# Minibinder design review: the bacterial putative L,D-transpeptidase YkuD

The binder covers a surface of YkuD built largely from strands and loops, where several arginines lie alongside hydrophobic side chains and exposed backbone.

Target sequence: MLERYSVSTARNGPGEEFGSECTPRGRHIIRAAIGTDCIAGSVFVGRRPTGEVWSAELAQLEPGRDWILSRILWLSGLEPGVNRLANVDTMRRHIYIHGTPYEDEIGSPVSRGCIRMRNADLIDLYERVNPGAIVIINS

Starting 64-residue minibinder: MREYFEEAMRLIKELEEVSPDKGRVEDLRDAAFIYYEGDSKRSRGFFEDLIRELREEIEELRRQ

This is the structural model for those sequences.
């Protein structure tokens, strides 16, 4: 089966170093799939749902907040020295595939390293993958 | 599932003894807890992969 989804990656482009705010390249796995049965727009902090659901009103109360919505697919690198361990560890950098309220921006490089998806697309993807699934990120 | 979780936690403790990256150890511990508290089929595959990767990482660090 082949499905295609639009995504947004980092504003700073590709890169693996801790603190670079770049999206890491290479072979990864999904280490953890988080948010099963949460409703679309559920807000996550510390990889846990907060009980909030994103709304324009909530966003006005907390301008500038980095929103992680709906689901989290937490990535771990498979290439030591490239995207795993030391200062190039995708998992340690907390790089996720996650939902966003800014779905109009999907397709543009606007994140600080994570891979953003439209919430409905992410929920669809989430149902098709499991931990251990291979994720290859190309330049 | 309990046996897989206990083995993963044992290996994470072993990793903590040899790893210079304590943040990564904490992230792995959090991931293990996320799956131990869940009852889905995903948990077994998760733990099998995690255990394999923990063993490899510990061996790599011990060679340094």
């Amino acid at each position: 089966m082949l499905e295609r989804y639009s995504v947004s990656t980092a504003r700073n482009g590709p890169g693996e170093e801790f603190g670079s705010e770049c999206t890491p390249r290479g072979r990864h796995i999904i280490r953890a799939a988080i948010g099963t049965d949460c409703i679309a727009g559920s807000v996550f902090v510390g990889r846990r749902p907060t009980g909030e659901v994103w709304s324009a009103e909530l966003a006005q109360l907390e301008p500038g907040r980095d929103w992680i919505l709906s689901r989290i697919l937490w990535l771990s690198g498979l290439e030591p020295g490239v995207n795993r361990l030391a200062n190039v560890d995708t998992m340690r950098r907390h790089i996720y595939i996650h939902g966003t309220p800014y779905e109009d921006e999907i397709g543009s490089p606007v994140s600080r390293g994570c891979i953003r998806m439209r919430n409905a697309d992410l929920i669809d993807l989430y149902e098709r993958v499991n931990p251990g699934a291979i994720v290859i990120i190309n330049s | 599932m309990r046996e897989y979780f206990e083995e993963a936690m044992r290996l994470i403790k072993e990793l903590e003894e040899v790893s210079p990256d304590k943040g990564r150890v904490e992230d792995l511990r959090d991931a293990a807890f996320i799956y131990y508290e869940g009852d889905s089929k995903r948990s077994r595959g998760f733990f099998e992969d995690l255990i394999r990767e923990l063993r490899e990482e510990i061996e790599e660090l011990r060679r340094q």

The binder's second helix lies against target Trp74 and Met91 and forms salt bridges with target Arg47, Arg48 and Asp89. The following loop reaches target Tyr126 and Pro131, and the third helix meets target Arg31 and Arg84.

Each step mutates the parent, the best binder so far. All structures and binding effects are computed estimates that await experimental confirmation.

## Step 1: Glutamate in place of Arg24

The Glu24 variant shows poorer predicted binding. In the parent, this second-helix arginine pairs with target Asp89, despite lying near target Arg84. The variant cannot be placed reliably, but repulsion from Asp89 is a plausible cause.

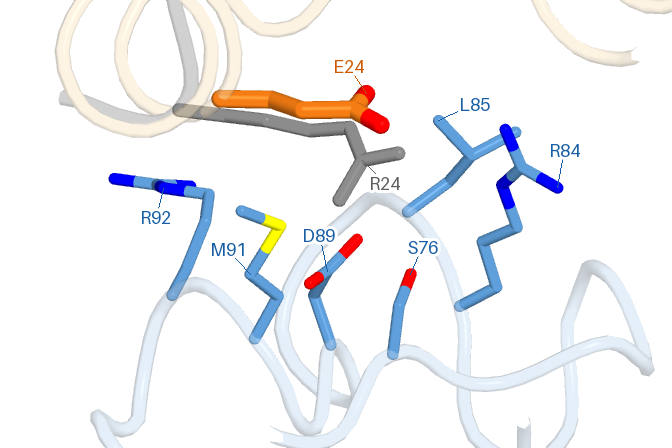
Glutamate (orange) in place of Arg24 (gray), with target residues including Arg84 and Asp89 in blue. Throughout, dashed lines are the polar contacts of just the one model drawn; the discussion ignores those that don't recur across predictions.

## Step 2: Histidine in place of Glu60

The His60 variant is predicted to bind about equally, so the parent stays. Neither side chain keeps steady contact with the target from this third-helix position, though binder Asp39 gains a hydrogen bond to target Thr36.

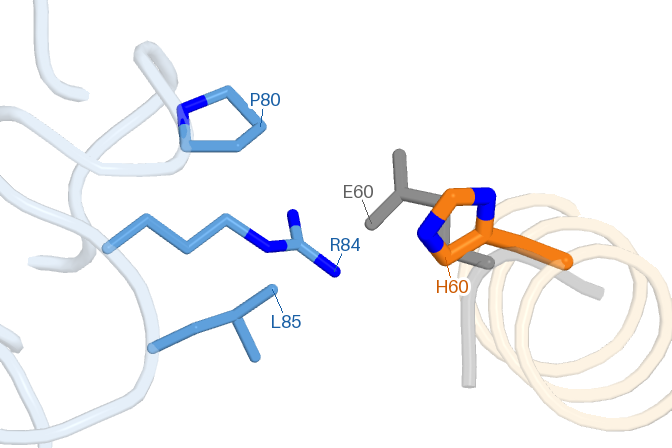
Histidine in place of Glu60, with target Pro80, Arg84 and Leu85.

## Step 3: Asparagine in place of Arg24, threonine in place of Asp30

The short version for this pair: much worse binding is expected. The parent's Arg24 bridges to target Asp89, and its Asp30 to target Arg47 and Arg48. No dependable arrangement emerges, and either lost charge could be responsible.

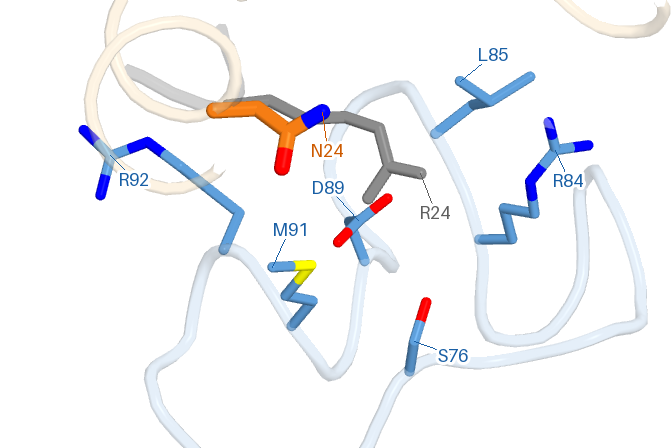
Asparagine in place of Arg24, overlaid on the parent's pose, with target Arg84 and Asp89.

## Step 4: Arginine in place of Asp27, glycine in place of Leu28

The outcome of these second-helix mutations is a large loss of predicted binding. Binder Asp27 rests against target Trp74 and hydrogen-bonds to target His94, while binder Leu28 covers target Met91. The new contacts are uncertain, but arginine adds positive charge to a basic surface, and glycine removes packing and may loosen the helix.

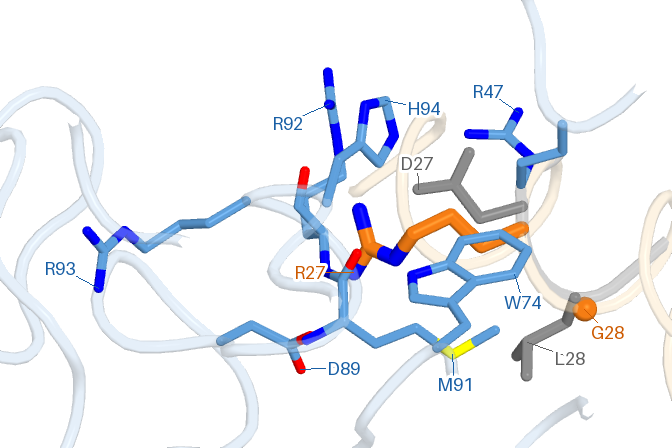
Arginine and glycine in place of Asp27 and Leu28, overlaid on the parent's pose, with target Trp74, Met91 and His94.

## Step 5: Isoleucine in place of Leu28

The Ile28 variant shows essentially unchanged predicted binding and is not kept. It meets target Met91 as leucine does, consistent with their similar size and hydrophobicity.

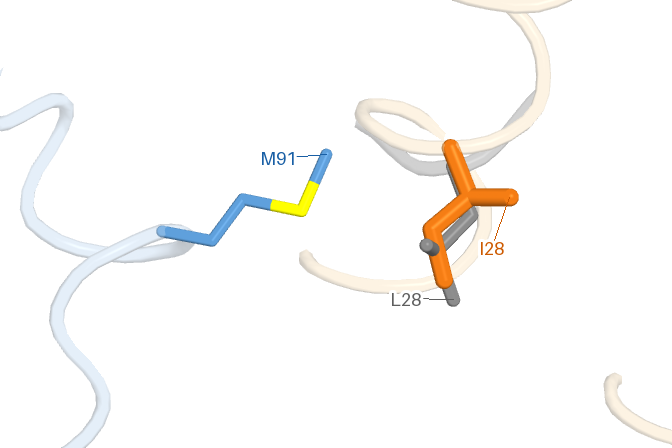
Isoleucine in place of Leu28, with target Met91.

## Step 6: Serine in place of Asp27, tryptophan in place of Ile34

This variant is predicted to bind far worse. The parent's Ile34, on the second helix, sits against target Ile34 and Arg48. Tryptophan may crowd that site, and serine may fall short of target His94, but the model is too uncertain to tell.

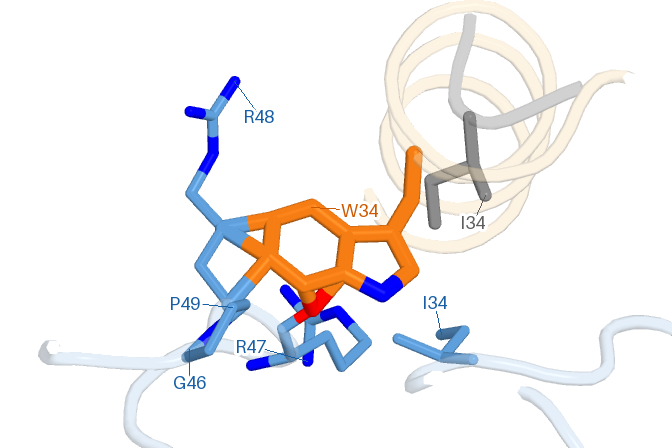
Tryptophan in place of binder Ile34, with target Ile34, Arg47 and Arg48.

## Step 7: Phenylalanine in place of Asp27, methionine in place of Arg42

In short, this pair is expected to bind much worse. The parent's loop residue Arg42 hydrogen-bonds to target Asn130 and the backbone of target Tyr126 and Val129. Both mutations remove hydrogen-bonding groups, and without a trustworthy pose neither can be singled out.

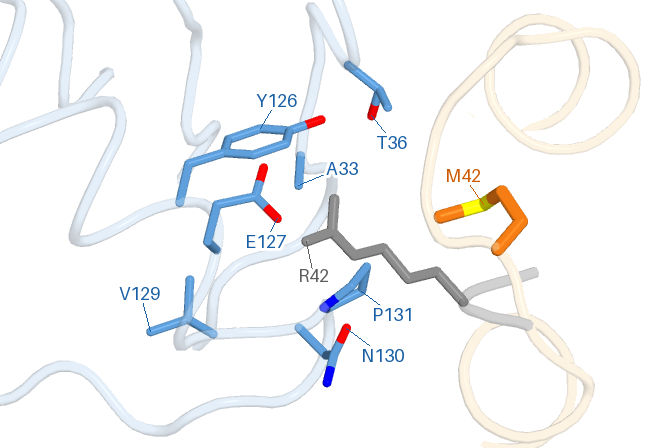
Methionine in place of Arg42, overlaid on the parent's pose, with target Tyr126, Val129 and Asn130.

## Step 8: Glutamate in place of Gly23, asparagine in place of Asp27

The computed outcome of this pair is a loss of binding. Binder Gly23 only grazes target Arg92, and the variant's placement is unresolved. Asparagine keeps aspartate's shape without its charge, which may matter, although the added glutamate could also be responsible.

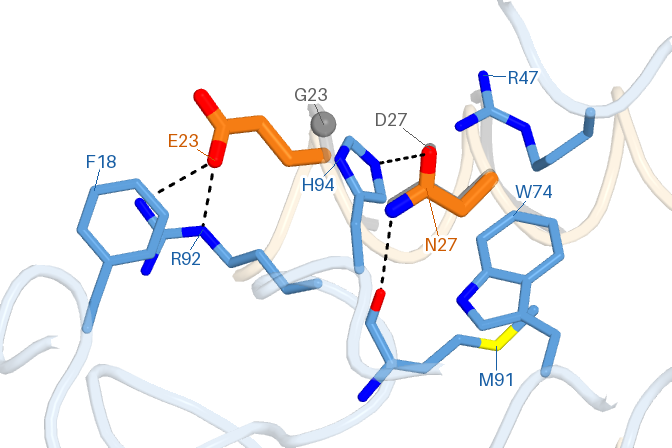
Glutamate and asparagine in place of Gly23 and Asp27, with target Trp74, Arg92 and His94.

## Step 9: Glutamate in place of Asp30, valine in place of Ala31

This variant shows about the same predicted binding and is set aside. Binder Glu30 keeps the salt bridge to target Arg47 but not Arg48, while binder Val31 adds packing against target Arg31, Ala32 and Trp74. The two effects may cancel.

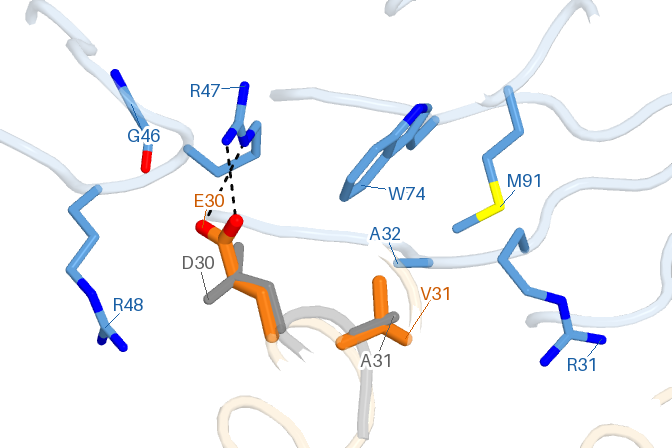
Glutamate and valine in place of Asp30 and Ala31, with target Arg31, Arg47, Arg48 and Trp74.

## Step 10: Glutamine in place of Asp21, leucine in place of Asp30

This variant is expected to bind far worse. The parent's loop residue Asp21 pairs with target Arg92, so the two mutations remove the acidic partners of three target arginines. That probably explains the drop, though the modelled complex is unreliable.

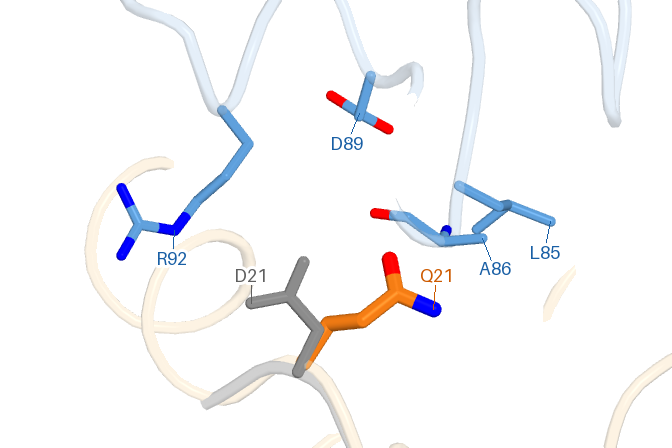
Glutamine in place of Asp21, overlaid on the parent's pose, with target Asp89 and Arg92.

## Step 11: Alanine in place of Leu50

The short version for Ala50: worse predicted binding. Binder Leu50, on the third helix, only brushes target Arg31, and the variant has no well-defined pose. The contacts do not explain the loss; leucine may support the binder's own fold.

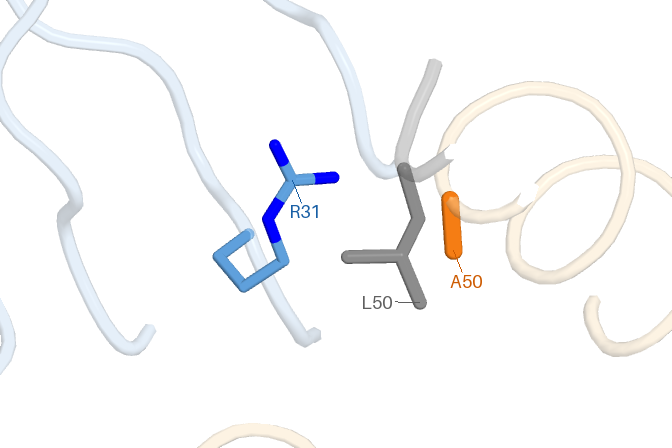
Alanine in place of Leu50, with target Arg31.

## Step 12: Tyrosine in place of Arg24, tryptophan in place of Glu60

The outcome of these mutations is a predicted loss of binding. The new geometry is uncertain, but tyrosine cannot replace the salt bridge to target Asp89. An effect from tryptophan cannot be excluded.

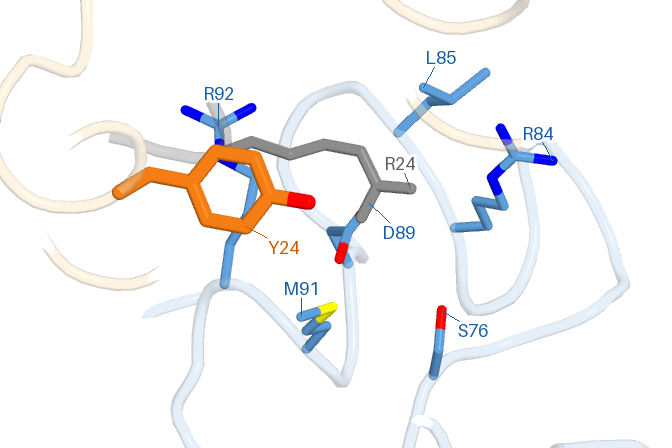
Tyrosine in place of Arg24, with target Arg84, Asp89 and Met91.

## Step 13: Tyrosine in place of Leu28

The Tyr28 variant shows better predicted binding and becomes the parent. Tyrosine retains the contact with target Met91, and binder Arg24 now packs there too. An aromatic ring may suit methionine's sulfur better than leucine or isoleucine does.

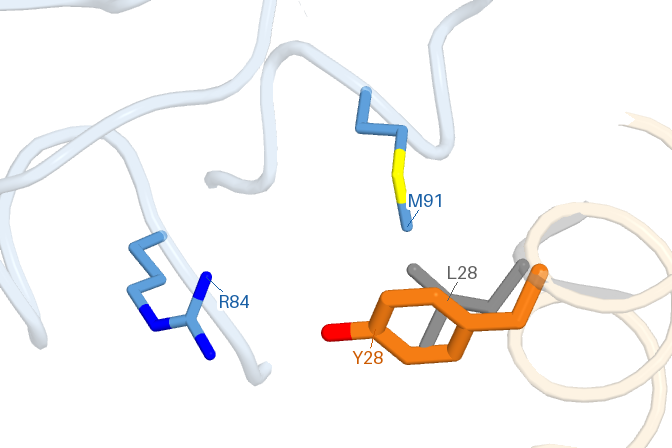
Tyrosine in place of Leu28, with target Arg84 and Met91.

## Step 14: Glutamate in place of Asp21, tyrosine in place of Asp30

This variant is predicted to bind far worse than the new parent. Its contacts cannot be read with confidence. Glutamate preserves a charge for target Arg92, so the missing acid beside target Arg47 and Arg48 is the likelier, though unproven, cause.

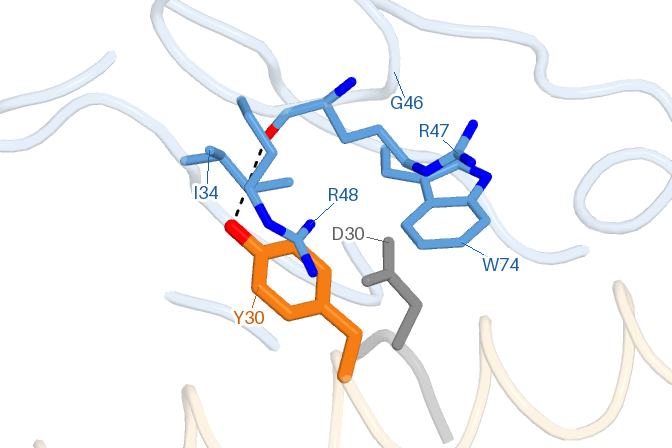
Tyrosine in place of Asp30, with target Arg47, Arg48 and Trp74.

## Step 15: Serine in place of Asp27

The short version for Ser27: much worse predicted binding. Serine touches target Trp74 and Met91 but loses the hydrogen bond to target His94. Extra packing by binder Ala31 does not compensate, suggesting that aspartate's reach and charge matter here.

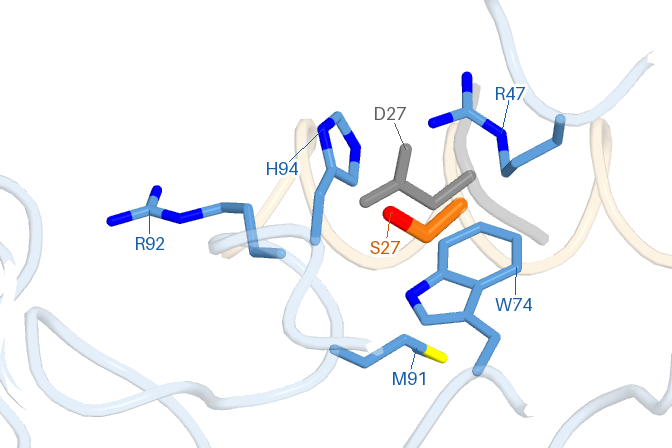
Serine in place of Asp27, with target Trp74, Met91 and His94.

## Step 16: Asparagine in place of Arg42

The outcome of Asn42 is no real change in predicted binding, and the parent stays. Arginine's hydrogen bonds disappear, as do several contacts of binder Tyr35. New links may offset this: binder Asp39 pairs with target Arg48, and binder Ser40 bonds to the backbone of target Ala33.

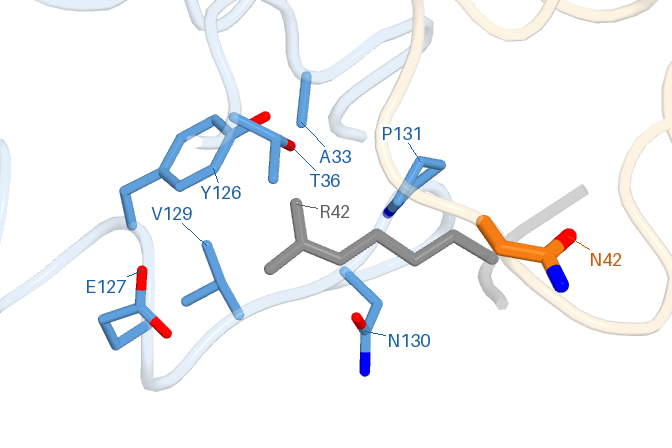
Asparagine in place of Arg42, with target Tyr126, Asn130 and Pro131.

## Step 17: Leucine in place of Asp39

The Leu39 variant shows better predicted binding and is carried forward. This loop position trades a hydrogen bond to target Thr36 for packing against target Arg48. Binder Ser40 and Lys41 gain hydrogen bonds to the backbone of target Ala33, while binder Tyr35 loses its own. The gain may come from a better-seated loop.

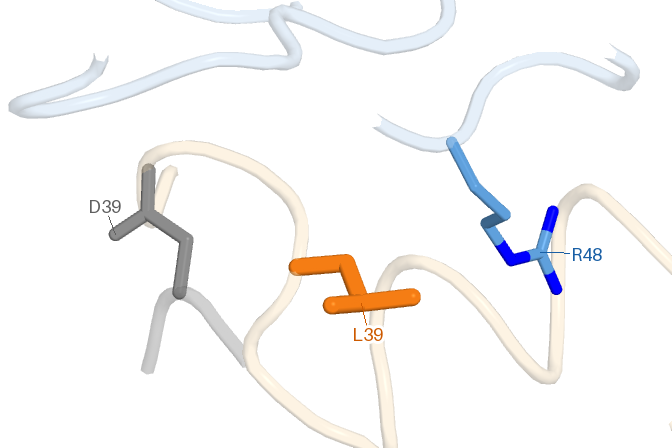
Leucine in place of Asp39, with the parent overlaid on the new pose and target Arg48 shown.

## Step 18: Arginine in place of Lys41, alanine in place of Phe46

This variant is predicted to bind better, and both mutations are kept. Binder Arg41 retains lysine's contacts with target Ala33, Tyr126 and Val129 and adds packing on target Glu127. On the third helix, Ala46 touches target Pro131, whereas Phe46 lay against target Arg31.

Elsewhere, binder Ile34 reaches target Trp74, binder Tyr35 bonds to the backbone of target Arg31, and binder Glu37 pairs with target Arg48, while binder Ser43 leaves target Pro131. The interface appears to resettle, and neither mutation can take sole credit.

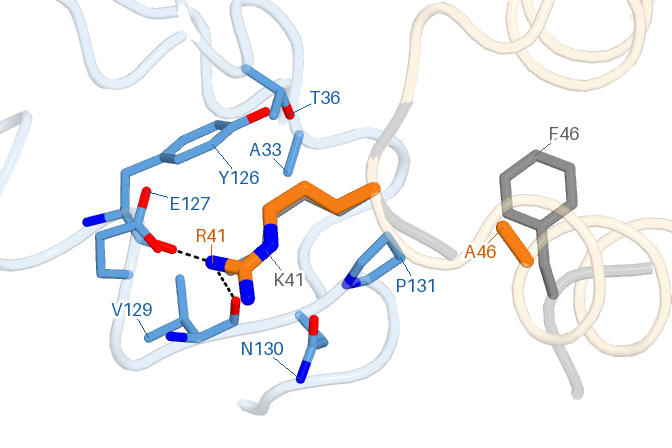
Arginine and alanine in place of Lys41 and Phe46, with target Ala33, Tyr126, Glu127 and Pro131.

## The resulting design

The best design carries Tyr28, Leu39, Arg41 and Ala46. It is predicted to bind far better than the start, with a confidently modelled interface.

Final sequence: MREYFEEAMRLIKELEEVSPDKGRVEDYRDAAFIYYEGLSRRSRGAFEDLIRELREEIEELRRQ

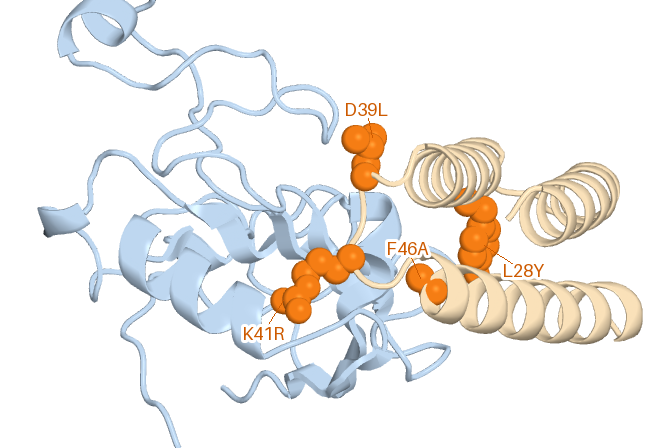
The final complex, with the target pale blue, the binder pale orange and the side chains that differ from the start as orange spheres.

## What this target wants from a binder

The predictions favor a second helix that matches the target's charges. Single mutations support binder Asp27, beside target Trp74 and His94, and binder Arg24, opposite target Asp89. An acid at binder position 30, facing target Arg47 and Arg48, also appears favored, although that evidence comes only from paired mutations, as it does for binder Asp21 opposite target Arg92.

Around these charges, the predictions favor tyrosine at binder position 28 against target Met91, leucine at 39 against target Arg48, and a loop that hydrogen-bonds to the backbone of target Ala33. Binder Arg41 and Ala46 are favored as a pair, while position 42 tolerates asparagine and position 60 histidine.

The modelled results argue against reversing the charge at binder position 24, removing the acids at 27 and 30, or trimming binder Leu50 to alanine, however slight its initial contact looks.